# Mutations in a minibinder against a bacterial sensory transduction regulator

The target, a sensory transduction regulator from Alphaproteobacteria (possibly a single domain of it): MTQNVATDLPELGDPIELVARFVVRQDWFLKQTRAGSVLVDVPGQWGTYQLSVDWQDELQTLSVRATLDLLFDDVPLPRLETLLSDLNSHLFLGHFRLTPDQRQVQLHYVLPLRGAGGATPEQIEDVVDILLGQCEQAAPAFAQLVFTPDRPASSARLVMAPVAGEA

The starting design, an 80-residue minibinder: RRPLSLLQAFLRYLRDEGYSLDIDELHPLFRFSRAFKEKARYYSDPEVVFQKFAAEFGGEPGVARQLRIFRRFLRYLAAQ

A model of the two together, with the target as the first chain:
């Protein structure tokens, strides 16, 4: 019983090490690895996403950020903020926000692990896959805004509708 | 200022040149930027990179215009 329970339970590991292993297995471009931090270029349908994963040891949390490969310098801030609000109301995990320099948009999620003793590979894979999938679903709306900033932000909601067999 | 990524530079080029593209027309251009960057990981000669990339997409009838636009952009970059 004890051996079977231990064998059947998910294996817990260092979240940053699990991220690094997942990244290598995906053959994504690992730009930087240091204690508690991983920076990755991830190929996507709408550009290369920059995935930044940081372990906050004092808080026992894993911060995951995916930054879109678009510049919003020429987009009126109210138009961008309207799109952010619309998209964020439909997200499963995390939220889109401006980077500190206000030039790019990133999806940010925090996974609390206090008391867990680590993470499973499946947790790491699911969080990363969900966040990147959300980036893929949202990126067309952001791209349209960057390229034609005079279009209404409400057009983005049609792009985010994940309905099989309908647009 | 930070250097622009290939995609960022491409999107700026498109706007500056006055292209009018809808989202379906934009999507292949995003794919081209990514695919070109992927080939550049494996080849050091830029002409080889472009030839390998262009051959991959050259037979797709739905993206011929976008491929021509991307080629013009790469030539523009090379002239800078």
């Amino acid at each position: 019983m004890t051996q079977n329970v231990a064998t059947d339970l998910p294996e817990l590991g260092d979240p940053i090490e699990l991220v690094a292993r997942f990244v290598v297995r995906q053959d994504w471009f690992l730009k930087q690895t240091r204690a508690g931090s991983v920076l990755v270029d991830v190929p996507g349908q709408w550009g290369t996403y920059q995935l930044s994963v940081d372990w906050q040891d004092e808080l026992q949390t894993l911060s995951v950020r995916a930054t879109l490969d678009l510049l919003f310098d020429d987009v009126p801030l109210p138009r961008l903020e309207t799109l952010l609000s619309d998209l964020n109301s439909h997200l499963f995990l995390g939220h889109f926000r401006l980077t500190p320099d206000q030039r790019q948009v990133q999806l940010h999620y925090v996974l609390p692990l206090r008391g867990a003793g680590g993470a499973t590979p499946e947790q790491i894979e699911d969080v990363v896959d969900i966040l990147l999938g959300q980036c893929e679903q949202a990126a067309p709306a952001f791209a349209q805004l960057v390229f034609t900033p005079d279009r209404p932000a409400s057009s983005a909601r049609l792009v985010m509708a994940p309905v099989a067999g309908e647009a | 200022r930070r250097p622009l990524s290939l995609l960022q530079a491409f999107l700026r080029y498109l706007r500056d040149e006055g292209y009018s593209l809808d989202i379906d027309e934009l999507h292949p251009l995003f794919r081209f930027s990514r695919a070109f960057k992927e080939k550049a990981r494996y080849y050091s000669d830029p002409e080889v990179v472009f030839q390998k990339f262009a051959a991959e997409f050259g037979g797709e009838p739905g993206v011929a215009r976008q491929l021509r636009i991307f080629r013009r952009f790469l030539r523009y970059l090379a002239a800078q």

Nothing was measured at the bench: the structures and all effects on binding were computed predictions.

The site combined a largely hydrophobic surface, formed by target W46, L70 and the helix carrying P140, A143 and F147, with acidic loop residues D69 and D74. The binder's first helix and preceding loop offered S5, Q8 and R15 to those acids. Binder L14, L21 and L26 gathered around target F147, while the second helix ran across target W46 toward P43. This design was the first baseline.

## Round 1: Q8A and R15M

With Q8A and R15M, both in the first helix, predicted affinity was far lower. Binder Q8 had hydrogen-bonded to target D69 and rested against L71. R15 had formed a salt bridge with target D74, leaned on F147 and bonded to the V146 backbone. Neither replacement could supply those polar interactions, a plausible cause, but the variant could not be placed reliably and the mutations were not tested separately.

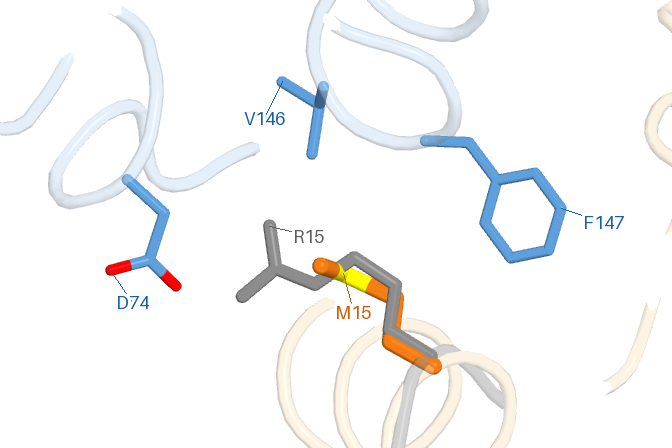
R15M overlaid on the earlier pose, with the old side chain gray, the new one orange, and target D74, V146 and F147 blue. In every panel, a dashed line is a polar contact in that particular model; only those that persist from model to model count as bonds in the text.

## Round 2: F30M

F30M, in the second helix, was expected to hurt badly. The phenylalanine had sat among target W46, L70 and A143, and with methionine the binding geometry became uncertain. A slender, flexible chain may have braced this hydrophobic patch less firmly.

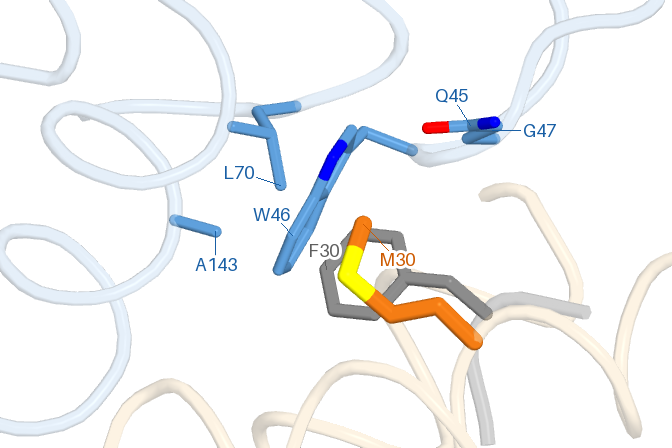
F30M with target Q45, W46, G47, L70 and A143.

## Round 3: S5K

S5K, in the loop before the first helix, lowered predicted affinity. Serine had donated a hydrogen bond to target D69. Lysine might seem a natural partner for an aspartate, but no dependable complex emerged. The position probably suited a short hydrogen-bond donor better than a charge held far from the backbone.

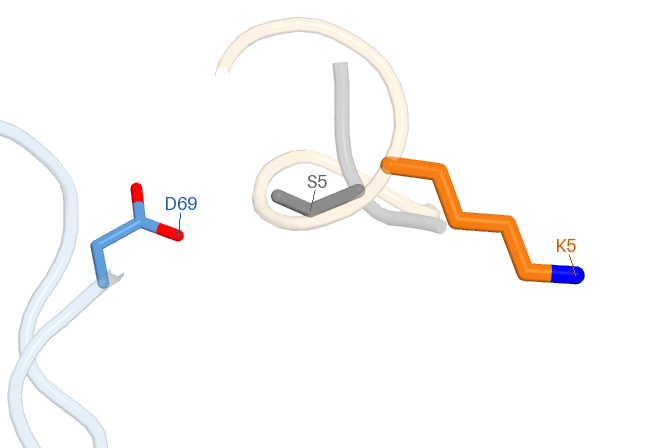
S5K beside target D69.

## Round 4: L21R and R41Q

The variant carrying L21R and R41Q was expected to be a much weaker binder. L21, in the loop between the first two helices, had lain against target F147, whereas R41 in the second helix had no persistent target partner. The new arrangement was unresolved. Putting a charge into a hydrophobic cluster seemed the likelier problem, though R41Q could have contributed.

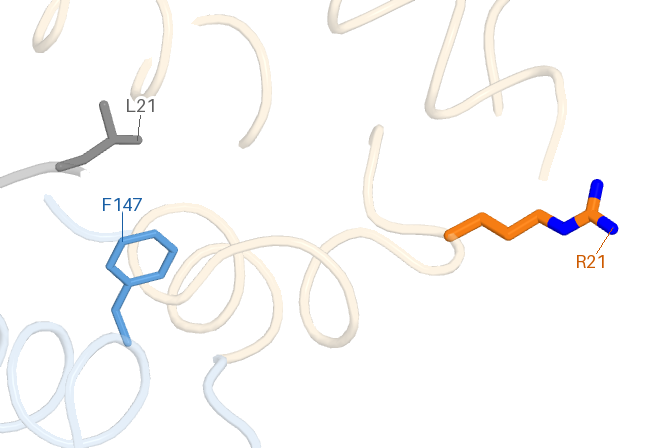
L21R overlaid on the earlier pose, beside target F147.

## Round 5: L21W

L21W on its own also sent predicted affinity sharply down. It kept a hydrophobic residue where leucine had met target F147, yet left the binder without a well-defined placement. The indole was perhaps too bulky, suggesting that size mattered in this loop as well as hydrophobicity.

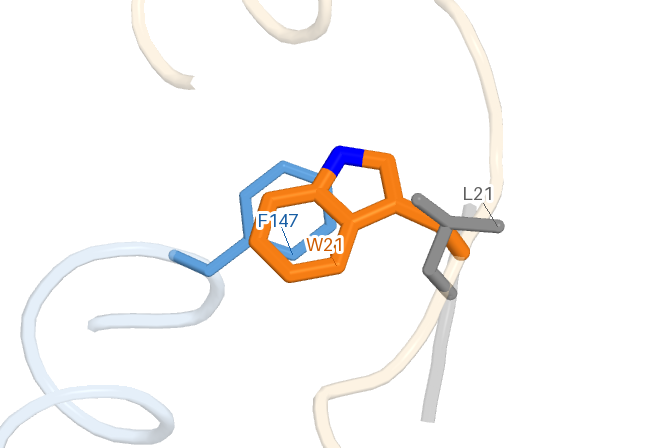
L21W overlaid on the earlier pose, beside target F147.

## Round 6: S5V and R15W

Together, S5V and R15W were expected to hurt severely. Valine removed the hydroxyl that had bonded to target D69, and tryptophan removed the charge that had paired with target D74. The resulting complex was too uncertain to read, and this round alone could not say which mutation mattered more. The starting design remained the baseline.

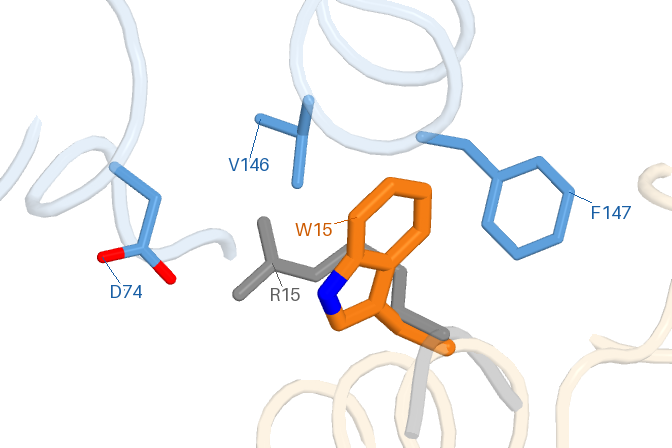
R15W overlaid on the earlier pose, with target D74, V146 and F147.

## Round 7: F10L

F10L, in the first helix, gave much higher predicted affinity and was carried forward as the new baseline. Neither side chain made lasting contact with the target, although binder R41 now reached target F29. The contacts at position 10 therefore did not explain the gain. Leucine may have let the binder's own helices settle into a better fit.

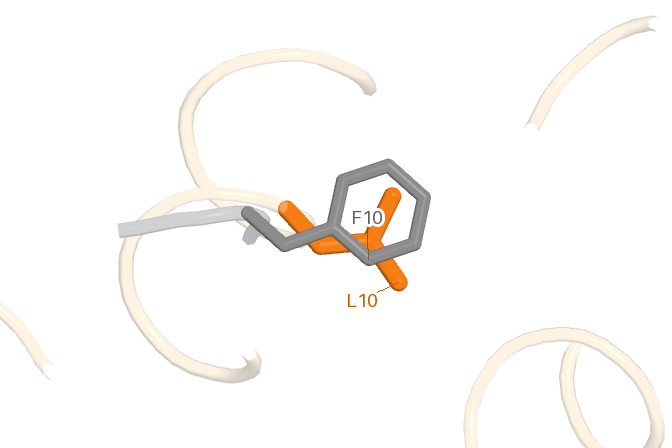
F10L, with no target residue close enough to be drawn.

## Round 8: S5T and R34V

Adding S5T and R34V produced what was expected to be a much stronger binder, and both joined the baseline. T5 kept the hydrogen bond to target D69 and, with its extra methyl group, also nestled against that residue. In the second helix, R34 had rested on target P43, while V34 met both P43 and G47. Binder E38 also reached target P43, and binder H27 lost its close packing with target Q45.

Threonine plausibly improved the fit without sacrificing the hydroxyl, and compact valine may have suited the proline and glycine surface. Their separate contributions were unknown.

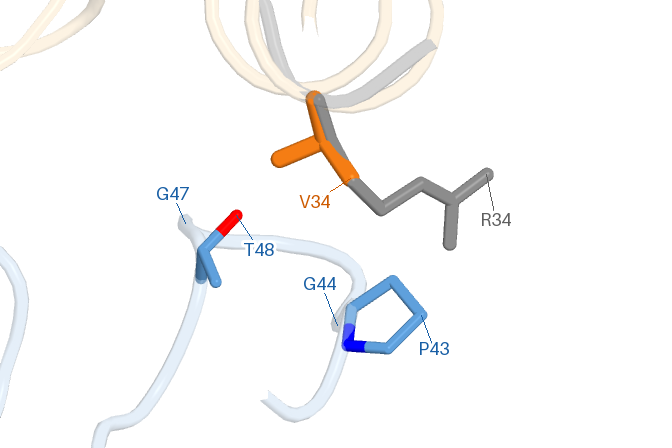
R34V with the old binder overlaid on the new pose, near target P43, G44, G47 and T48.

## Round 9: L11I

L11I left predicted affinity about the same and was not kept. In the first helix, leucine had only grazed target L70 and F147. Isoleucine lay against target V146, and binder R15 gained a hydrogen bond to the target F147 backbone. The new contacts brought no evident advantage.

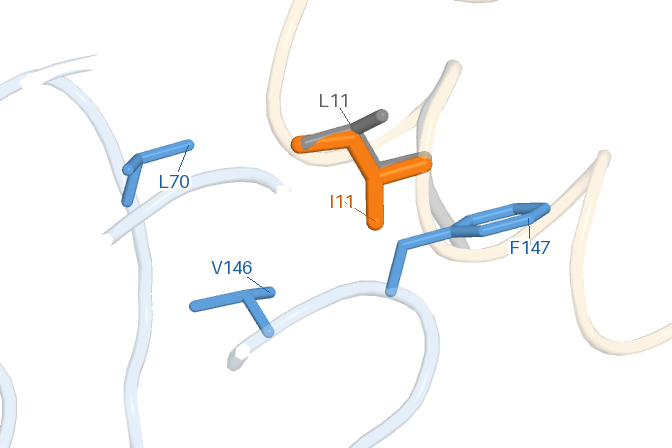
L11I with target L70, V146 and F147.

## Round 10: F30L

F30L was expected to make little difference, and the baseline kept phenylalanine. Leucine held on to target W46 but gave up L70 and A143, while binder R31 picked up target Q45. An aromatic ring was thus dispensable here. Branched leucine may have fitted better than methionine had in round 2, or this baseline may simply have been more forgiving.

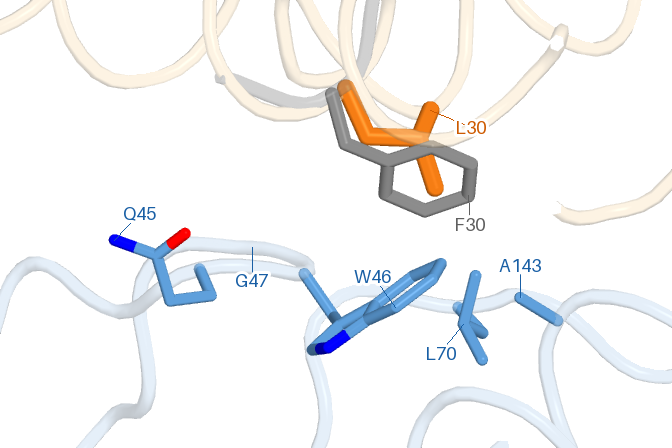
F30L with target Q45, W46, G47, L70 and A143.

## Round 11: L14V and R15E

With L14V and R15E, neighbors in the first helix, predicted affinity was essentially unchanged, and neither was retained. V14 still contacted target F147. R15 had paired with target D74 and lain along F147 and P149, whereas E15 merely brushed F147.

Elsewhere, binder L21 lost target F147, binder I23 traded target P140 for A143, and binder R41 lost its salt bridge to target D41. Binder R2 gained a hydrogen bond to target Q104. Tolerance of a charge reversal suggested that the D74 salt bridge contributed little, unless the other changes compensated.

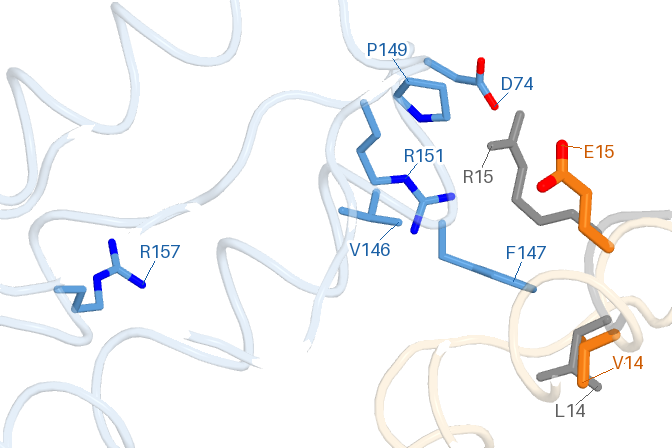
L14V and R15E with target residues including D74, V146, F147 and P149.

## Round 12: D16N

D16N was expected neither to help nor to hurt, so the baseline stood. This first-helix position had no stable target contact as either acid or amide, consistent with its charge mattering little.

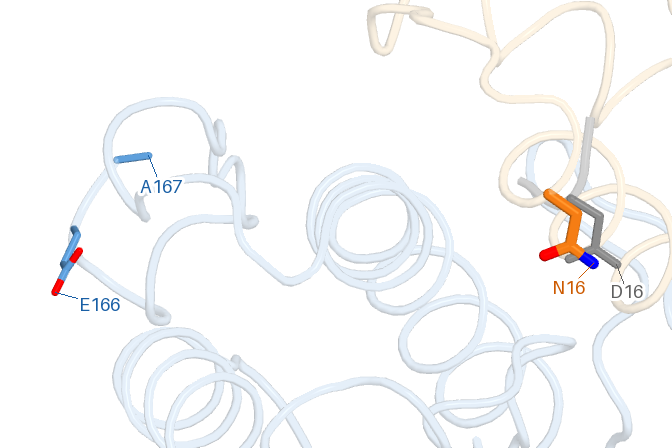
D16N with target E166 and A167.

## Round 13: R2K

After R2K, in the binder's opening loop, predicted affinity stayed roughly level, and the mutation was dropped. Arginine had sat near the like charge of target R103, while lysine made only glancing contact with target R103 and Q104. Since the positive charge remained, any relief from repulsion was probably small.

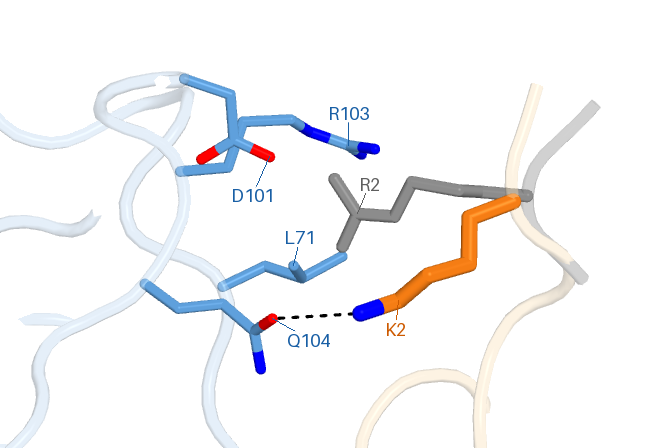
R2K with target L71, D101, R103 and Q104.

## Round 14: V34Y

The V34Y variant was expected to be a far weaker binder and was set aside. Tyrosine kept valine's contact with target P43 but not with G47. Further along the second helix, binder K37 lost its salt bridge to target D41, binder E38 left target P43, and binder R41 left target F29. New contacts from binder R15 to target D74 and V146 did not make up for this. The large ring probably wedged that stretch of helix away from the target.

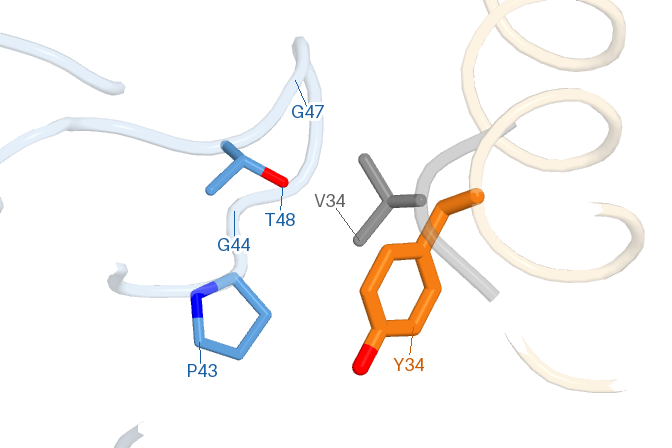
V34Y with target P43, G44, G47 and T48.

## Round 15: I23L and Y76H

I23L with Y76H had no appreciable effect on predicted affinity, and the pair was not adopted. Early in the second helix, leucine met the same target residues as isoleucine, W46, P140 and Q144, as suited a hydrophobe of equal size. Position 76, in the fourth helix, had no regular target partner before or after. Binder R2 gained a hydrogen bond to target Q104, without apparent benefit.

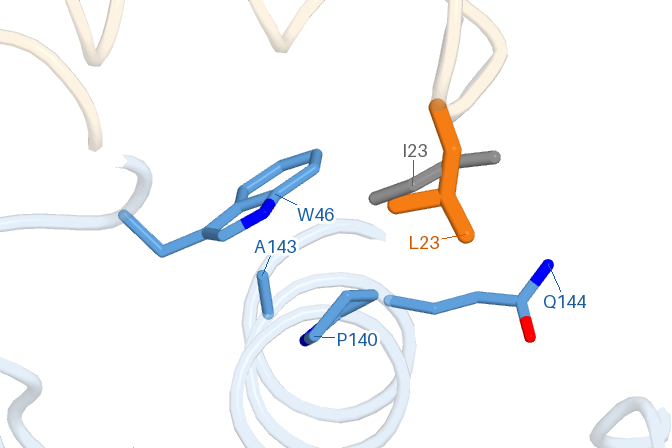
I23L with target W46, P140, A143 and Q144.

## Round 16: R15W

R15W alone left predicted affinity about where it was, and the baseline kept arginine. Tryptophan still covered target F147 and P149 but could not form the D74 salt bridge, and binder R41 lost its bridge to target D41. As in round 11, both bridges appeared expendable. This pointed toward S5V as the trouble in round 6, although the different baselines left that unproven.

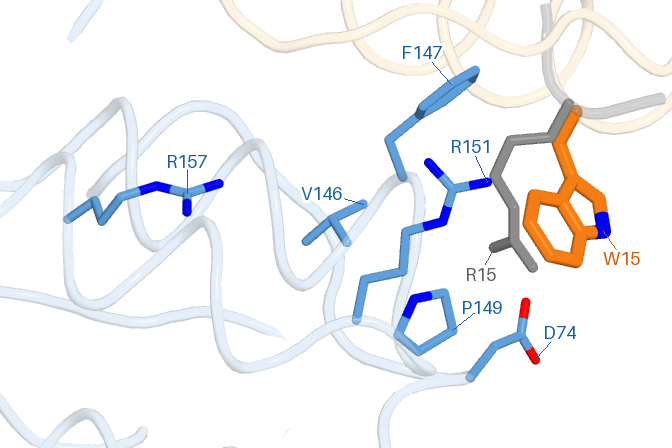
R15W with target residues including D74, V146, F147 and P149.

## The final design: S5T, F10L and R34V

The best design overall came from round 8, with predicted affinity far higher than the start's and a confidently modelled interface.

Its sequence: RRPLTLLQALLRYLRDEGYSLDIDELHPLFRFSVAFKEKARYYSDPEVVFQKFAAEFGGEPGVARQLRIFRRFLRYLAAQ

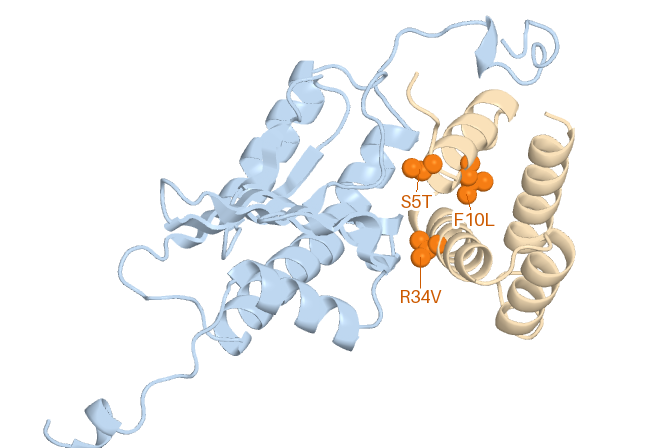
The whole final complex, with the target pale blue, the binder pale orange, and the side chains that differ from the start as orange spheres.

## What this target wants from a binder

The predictions favored a hydrophobic center, with binder L14, L21 and L26 around target F147, and binder I23, H27 and F30 over target W46. Leucine was the best residue tried at binder position 21, and phenylalanine or leucine served at 30. Just off the interface, leucine was much preferred to phenylalanine at binder position 10.

At target D69, the favored arrangement was a short hydroxyl side chain at binder position 5, supported by Q8. At target P43 and G47, it was a compact valine at binder position 34, apparently letting the rest of that helix lie close. Binder positions 2, 11, 14, 15, 16, 23 and 76 tolerated the changes made on the best design, even those that removed salt bridges.

The predictions argued against lysine at binder position 5, tryptophan at 21, methionine at 30 and tyrosine at 34. Valine at 5, alanine at 8 and arginine at 21 were also suspect, though each was tried only in a pair. Overall, they favored side chains sized to fit the surface over added bulk or charge.